The starting design is an 85-residue minibinder set against the C4-dicarboxylate ABC transporter substrate-binding protein of Desulfovibrionaceae.

Target sequence: MFKKCAGTALALAMGASLALGGAAQAKGFKNLSFMGSYIGNHPTIVQVWEPFFKAAEEKFPGKNGLSFHYFGNNELYPEAESMTALTDGRVDFGTVRPSVFPGNMNLLAAVAIPGMCPNAIVGSLVTEELIEQFPEVRAELPKNSTPFTAWASAAYQIHTINPVRNMEELKGKKIIAWDATTLEIVKALGATPIRMTSTDTYLALSKGMGDGVLCPLAPLRSFKISEATKHHLILNVGVNTFVMNVHTPLWDDMPKDMQDWLKAEGGMKMALASGKSLDDGAIADTRWMEEQGHKFYYLSEEERARALEPLAVFTEKWKNEECRGIDPALVNKVLTFVQERSRFHTEQMKAGAYGDYKM

Starting design: MKVKIVDREGFYLVVVKRKDVYKVKKFFREKGAEFVVSPSFEYLRDFIKDEDKEDFDETKAIATPDDNELQVVVVDKDVDVEELK

Folding the sequences together gives this model.
Amino acid sequence: MFKKCAGTALALAMGASLALGGAAQAKGFKNLSFMGSYIGNHPTIVQVWEPFFKAAEEKFPGKNGLSFHYFGNNELYPEAESMTALTDGRVDFGTVRPSVFPGNMNLLAAVAIPGMCPNAIVGSLVTEELIEQFPEVRAELPKNSTPFTAWASAAYQIHTINPVRNMEELKGKKIIAWDATTLEIVKALGATPIRMTSTDTYLALSKGMGDGVLCPLAPLRSFKISEATKHHLILNVGVNTFVMNVHTPLWDDMPKDMQDWLKAEGGMKMALASGKSLDDGAIADTRWMEEQGHKFYYLSEEERARALEPLAVFTEKWKNEECRGIDPALVNKVLTFVQERSRFHTEQMKAGAYGDYKM
Amino acid sequence: MKVKIVDREGFYLVVVKRKDVYKVKKFFREKGAEFVVSPSFEYLRDFIKDEDKEDFDETKAIATPDDNELQVVVVDKDVDVEELK
Repeated sequence: MFKKCAGTALALAMGASLALGGAAQAKGFKNLSFMGSYIGNHPTIVQVWEPFFKAAEEKFPGKNGLSFHYFGNNELYPEAESMTALTDGRVDFGTVRPSVFPGNMNLLAAVAIPGMCPNAIVGSLVTEELIEQFPEVRAELPKNSTPFTAWASAAYQIHTINPVRNMEELKGKKIIAWDATTLEIVKALGATPIRMTSTDTYLALSKGMGDGVLCPLAPLRSFKISEATKHHLILNVGVNTFVMNVHTPLWDDMPKDMQDWLKAEGGMKMALASGKSLDDGAIADTRWMEEQGHKFYYLSEEERARALEPLAVFTEKWKNEECRGIDPALVNKVLTFVQERSRFHTEQMKAGAYGDYKM
Repeated sequence: MKVKIVDREGFYLVVVKRKDVYKVKKFFREKGAEFVVSPSFEYLRDFIKDEDKEDFDETKAIATPDDNELQVVVVDKDVDVEELK
């Protein structure tokens, strides 16, 4: 017994001349807006989104097909409006960064707890699994929108003007942080935080106002901070997270075969591809900086575990402050899930399941 | 729904409040029309056929959206846009 061809049988039945009038009025899903913050030749755009856009046009060609237009740099609306833009349908496929919306996606924020996820691959897979497995997490996402995929940033590291090789040497150093969360992380790690913007960081460091900065590798090139910070302590402190949803009325209007294809290309598949694009980007940035004479310092697994012990305060803050008013049993279930899945994907990554990555 | 429609030989340009943009997008999609929405004049212009680009450039003086509006360009002239009003 071979495949059921119910779609073929329906097509043959609908081949009657009366059905042709409906086909002449069939709608396409062309030039759908796909919005994010990334610009230029960002690895996720080039390696994930552009191939996905091409695959959509190949799979569903013509007037009644599927195509996308990428809007970068949050150009359709400010990032603070991303949730309502999805709710209202001002965007078709919209990115939301949960950290912009404190109080809204508190269960989902478990993935971004400092120390929880060590890199973009692990963070992306855990974020997507959390959304897929927990109806309560999906309920936090923008109303009137349907999950498509999720991912995480590359991990945060310490970058310094002079060598900082370990946690003892980090103590008391003046470390720039760009937001309230990273400022608290710097303090918890035993350094002295300095709050300022990313755009001011290079000048401040060049004038001796700080010893270093806490950020992912990519901004060091983008803001030319790498010209001052030639020493990199690799802690993998944590990641930031992103979700991409589609406006539900649009999703509901799509034919079943288009929905099924989007589910297969989005979800875990795109989460992994997105995480890989960002970790590959971090590897490329590391190599580029090594070629410029920069030094990279790594901790043993035991040293890193001790270094991150002070970050346990952020788990308690998440449970007791951010999840206040949420059923404690649910909060603990989410926390346990995220911890277990982070450990699992970390071990799978070490084993080569996602490619050859240096941990 | 309040819309401003600029009707030209090769395209429609629709100016609409941000809150109503999905309704306009849904209208054209259900009619089978190809359209684009963008805050970028250059992106909208690139969607226009070369022979219609001078005509499109002239629309800027009469149809610039305010802060609460967006533009939709539709090149399919088969659609009866009076149904939007």

The binder's first helix supplies much of the interface. Its Tyr22 rests on target His247, Pro249 and Leu250, while Lys25 and Lys26 form salt bridges with target Asp92 and Asp253, respectively. The binder's third strand, the following loop and the second helix meet target Asn31, His69, Phe71 and Leu76.

All structures and effects described here come from computation, and none from experiment. Each design mutates the best binder so far, called the parent sequence, and is compared with it.

## Design 1: positions 30 and 43

Together, E30L and Y43V are predicted to be advantageous, and both enter the parent sequence. Binder position 30, in the first helix, only grazes target Gln25 and Lys27 with either side chain. In the second helix, Tyr43 lay against target His69, whereas Val43 meets Phe71 and Glu75. A compact hydrophobic group may suit the phenylalanine ring, although neither mutation is tested alone.

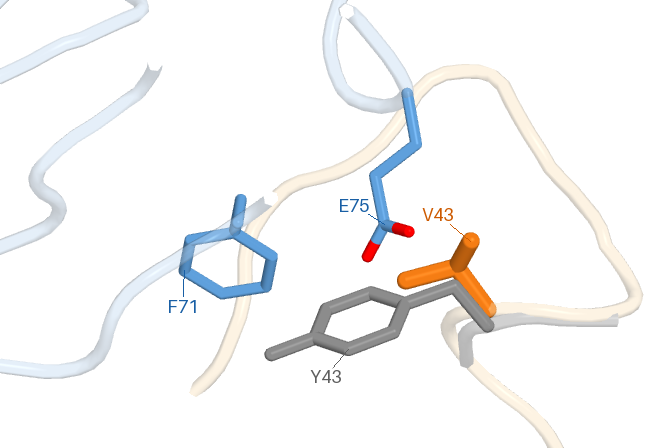
Y43V beside target Phe71 and Glu75, with the old side chain overlaid in gray, the new one in orange and target residues in blue. Throughout, dashed lines are the polar contacts of just the one model drawn; the text follows the consensus of the predictions, so the two can differ.

## Design 2: positions 22, 26 and 43

The combination of Y22N, K26H and V43T is predicted to be severely damaging, and no reliable binding mode emerges. Asparagine lacks the ring that binder Tyr22 lays on target His247, Pro249 and Leu250. Histidine, mostly uncharged, is a poor substitute for lysine opposite target Asp253, and threonine brings a hydroxyl to the contact with target Phe71. Any of these could contribute.

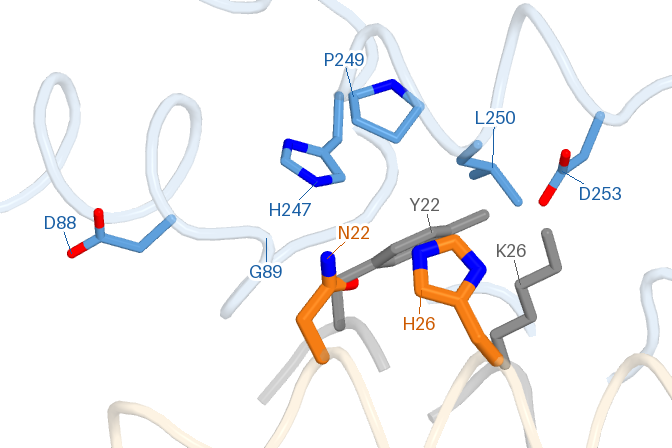
Y22N and K26H near target His247, Pro249, Leu250 and Asp253.

## Design 3: positions 25, 30 and 70

With K25Y, L30Q and L70V, the predicted effect is highly damaging, and the binder cannot be placed with confidence. Its Lys25 had paired with target Asp92 and hydrogen-bonded to the backbone of Gly89, so losing that charge is a plausible cause. Valine also shortens the fourth-strand side chain touching target Arg90, while Leu30 had little contact to lose.

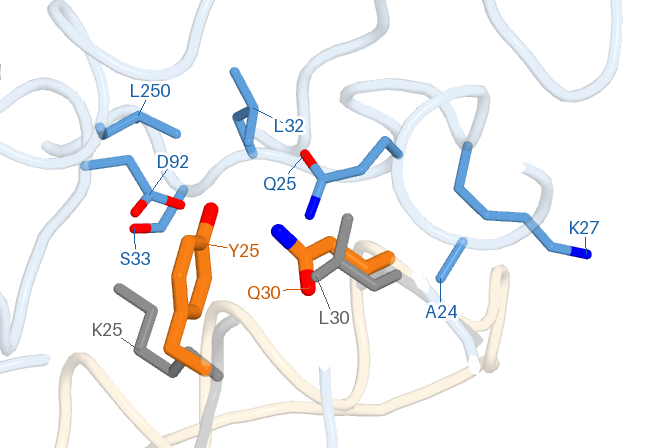
K25Y and L30Q overlaid on the parent pose, near target Gln25, Lys27 and Asp92.

## Design 4: positions 30, 38 and 47

L30E, S38T and F47S are jointly predicted to be damaging. Binder Phe47, in the second helix, had covered target His69, but the small, polar serine merely brushes Ala6. Binder Thr38 makes only glancing contact, as serine did, and Glu30 finds no steady partner. The binder shifts and loses contacts with target Leu76 and Arg90, which new ones at Ala13 and Met14 apparently do not offset.

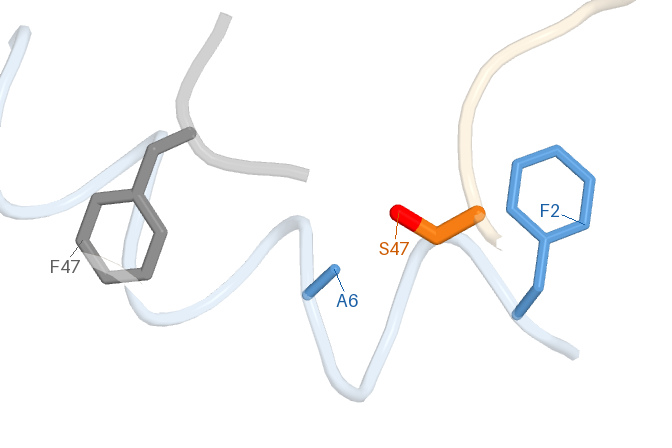
F47S with the old binder overlaid on the new pose, near target Phe2 and Ala6.

## Design 5: positions 35, 48 and 75

The mutations F35V, I48L and V75N are predicted to be advantageous and are carried forward. None of these binder positions touches the target steadily, before or after, so the effect is presumably indirect. Elsewhere, binder Arg18 gains a salt bridge to target Asp88, and binder Glu34 and Val37 settle against target Asn31 and Arg90. Binder Val21 and Pro39 lose their contacts, and Tyr22 loses a hydrogen bond.

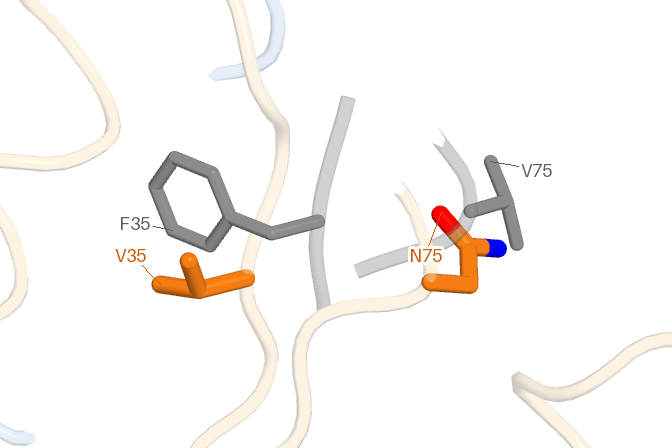
F35V and V75N, with no target residue close enough to draw.

## Design 6: positions 30, 56 and 62

Combining L30E, F56Y and I62A is predicted to be strongly damaging. Binder Glu30 reaches target Lys27 but also lies near the like charge of Asp253. As the pose shifts, binder Arg29 gives up target Phe29 and Asp253 and pairs with Asp92. Positions 56 and 62, in the third helix, make no steady contact, so repulsion and altered packing within the binder are both possible causes.

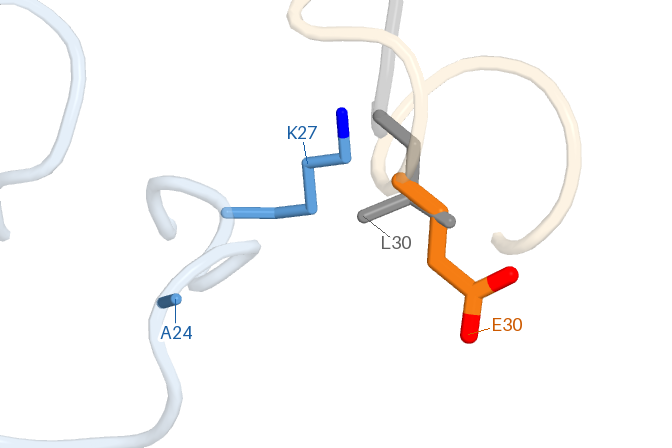
L30E beside target Ala24 and Lys27.

## Design 7: positions 30, 39 and 70

L30E, P39S and L70Y are predicted to be advantageous as a set, and this design becomes the parent sequence. Binder Glu30 now forms a salt bridge with target Lys27, so its value seems to depend on its surroundings. Pro39 had no steady contact, whereas Ser39 hydrogen-bonds to the backbone of target Leu76, plausibly because serine offers donors that proline lacks. Binder Tyr70 keeps leucine's contact with target Arg90. In the shifted pose, binder Arg18, Val21 and Ser38 also gain packing, and no single mutation can be credited.

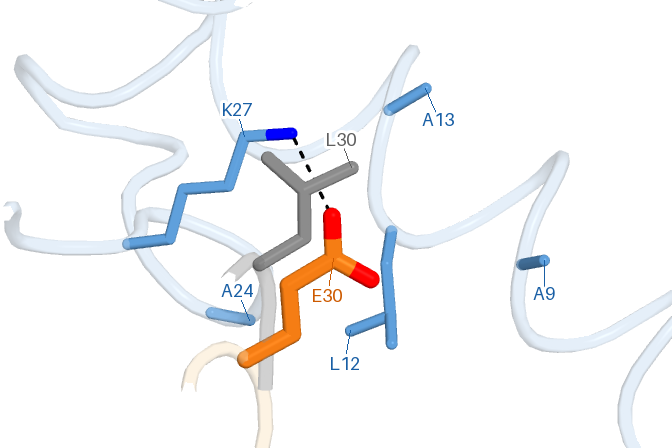
L30E with target Lys27, Ala24 and neighboring residues.

## Design 8: positions 58 and 62

E58K and I62A are predicted to be tolerated, with no clear gain, so the parent sequence stands. The pose moves, but neither third-helix position engages the target before or after. This suggests that I62A alone does not explain the result of design 6.

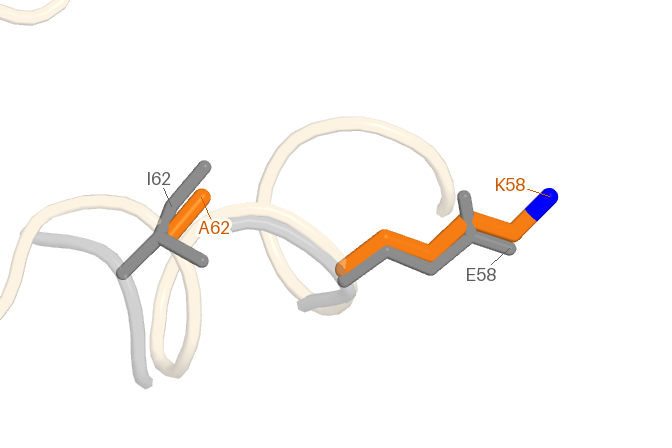
E58K and I62A, with no target residue near enough to show.

## Design 9: positions 24, 29 and 83

For V24G, R29V and E83Q, the prediction is severely damaging, with no dependable pose. Valine cannot reproduce the salt bridge from binder Arg29 to target Asp92. Binder positions 24 and 83 had no steady contact, although glycine at 24 may destabilize the first helix.

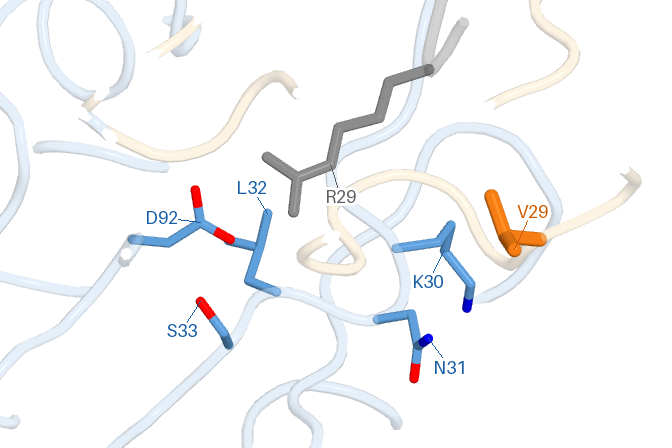
R29V overlaid on the parent pose, near target Asn31, Leu32, Ser33 and Asp92.

## Design 10: positions 47, 84 and 85

A design carrying F47Y, L84F and K85E is predicted to be damaging. Where binder Phe47 skimmed target His69, tyrosine lies against His69 and Phe71 and hydrogen-bonds to Asn31. At the binder's C-terminus, Phe84 grazes target Leu10 and Glu85 stays free. The pose shifts, and the added contacts do not explain the decline.

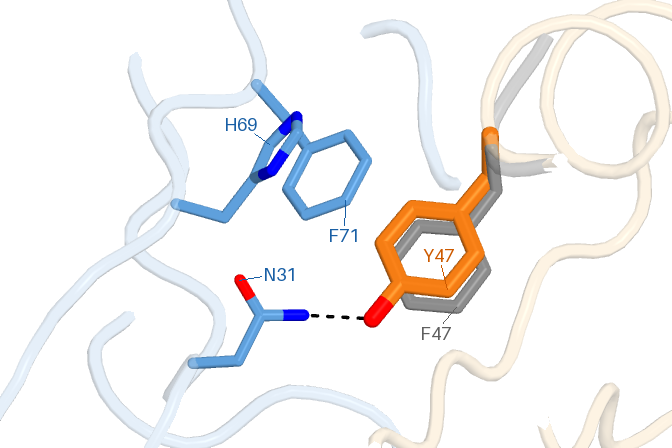
F47Y with the old binder overlaid, beside target Asn31, His69 and Phe71.

## Design 11: positions 18, 23 and 25

R18Q, K23Y and K25F together are predicted to be highly damaging and leave the binding mode uncertain. All three remove positive charge from the binder's first helix. Lys23 had no steady partner, so the loss of the salt bridges from Arg18 and Lys25 to target Asp88 and Asp92 is the likelier explanation.

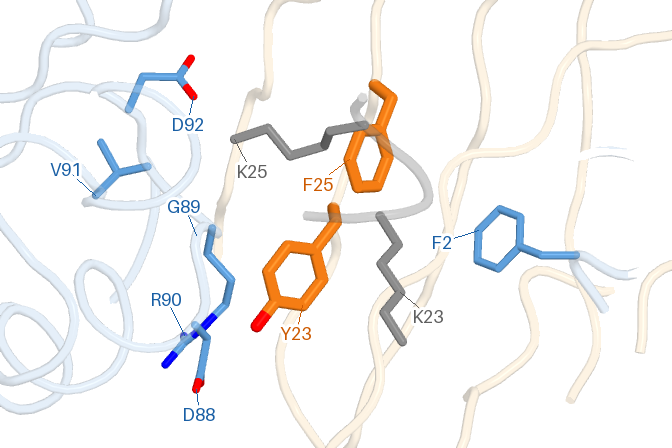
K25F and K23Y overlaid on the parent pose, near target Asp88, Gly89 and Asp92.

## Design 12: positions 3, 24 and 82

Introducing V3K, V24A and E82A is predicted to be strongly damaging. The pose changes, yet none of these binder positions holds a target contact in either form. The contacts offer no explanation, though the two valines may support the binder's fold.

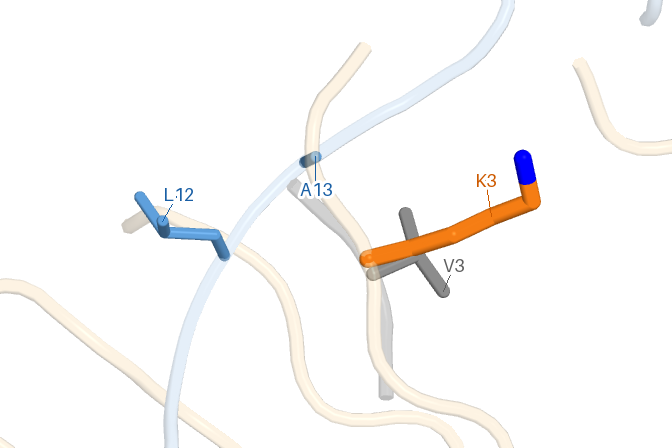
V3K with the old binder overlaid, near target Leu12 and Ala13.

## Design 13: positions 21, 40 and 85

The predicted effect of V21N, S40Y and K85F is severely damaging. Binder Val21 had rested on target Arg90, whereas asparagine hydrogen-bonds to the backbone of Asp88. Binder Tyr40 spreads across target Glu75 to Pro78, a loop that serine scarcely touched, and position 85 remains free. The binder shifts and its Ser39 loses a hydrogen bond to target Leu76, perhaps displaced by the neighboring ring.

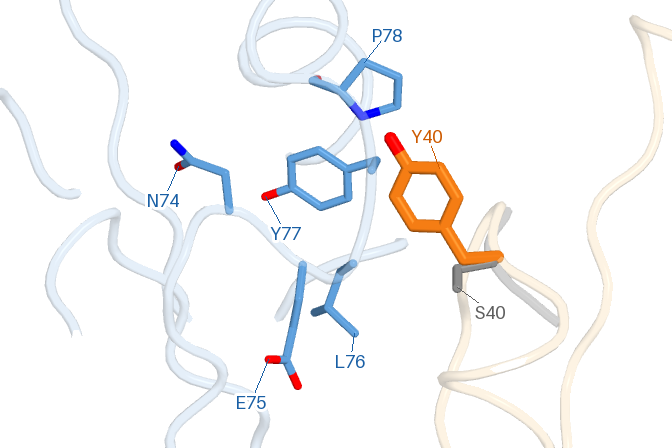
S40Y with the old binder overlaid, against target Glu75, Leu76, Tyr77 and Pro78.

## Design 14: positions 17 and 70

K17P with Y70L is predicted to be damaging. Binder position 70 still touches target Arg90, and position 17 still has no partner, but the pose shifts and binder Arg18 packs less against target Asp88. Proline may distort the end of the second strand, or tyrosine may suit the arginine better than leucine does.

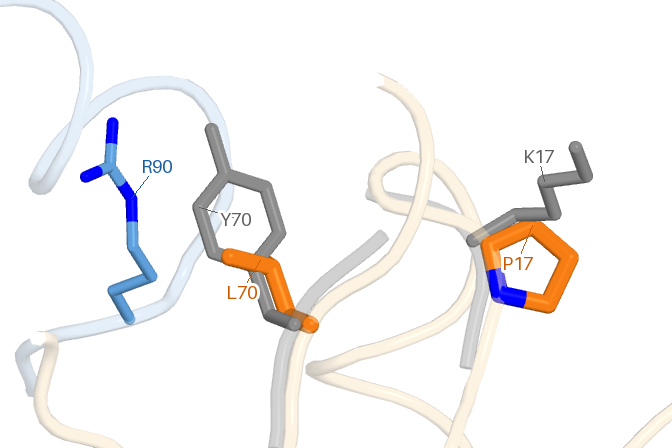
Y70L and K17P with the old binder overlaid, and target Arg90.

## Design 15: positions 18, 25 and 29

R18V, K25R and R29G are predicted to be highly damaging, yielding no trustworthy pose. Valine and glycine remove the binder arginines that paired with target Asp88 and Asp92, and glycine may also loosen the helix. K25R preserves the charge facing Asp92, but its own effect cannot be separated.

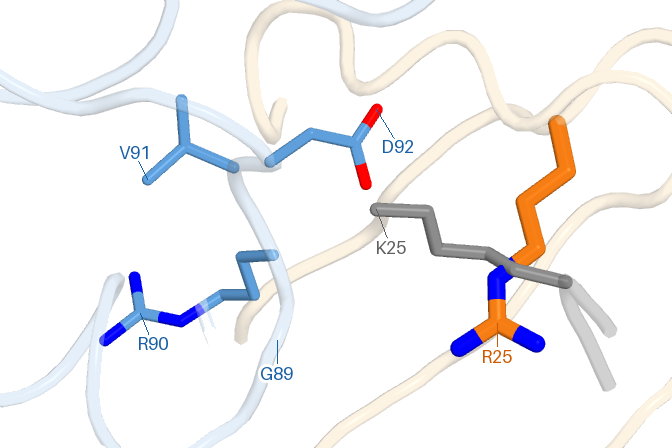
K25R overlaid on the parent pose, near target Gly89, Arg90, Val91 and Asp92.

## What the target favors

Design 7 is the best overall, with a confidently modelled interface and a large predicted advantage over the start. It carries F35V, P39S, Y43V, I48L, L70Y and V75N, with position 30 restored to glutamate.

Final design: MKVKIVDREGFYLVVVKRKDVYKVKKFFREKGAEVVVSSSFEVLRDFLKDEDKEDFDETKAIATPDDNEYQVVVNDKDVDVEELK

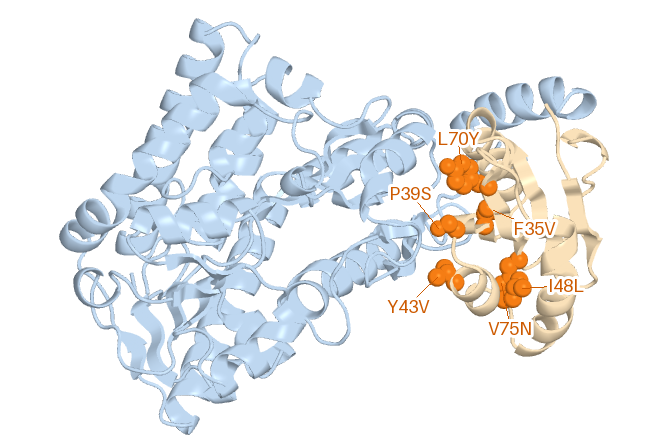
The final complex, with the target in pale blue, the binder in pale orange and mutated side chains as orange spheres.

The predictions favor a positively charged first helix, with binder Arg18 facing target Asp88, Lys25 and Arg29 facing Asp92, and Lys26 facing Asp253. They favor an aromatic residue at 22 against target His247, Pro249 and Leu250, and accommodate glutamate at 30 when it pairs with target Lys27. Binder Val21, Val37 and Tyr70 provide packing around target Arg90. Small serines at 38 and 39 hydrogen-bond to the backbone of target Leu76, and compact hydrophobic residues at 36 and 43 cover target Phe71.

The clearest thing to avoid is stripping charge from binder positions 18, 25, 26 or 29, since every such design loses a reliable pose, although each carries several mutations. More tentatively, the predictions discourage a bulky residue at 40, proline at 17 and replacement of Val3 or Val24. Extra contacts alone, as with tyrosine at 40 or 47, do not ensure better predicted binding.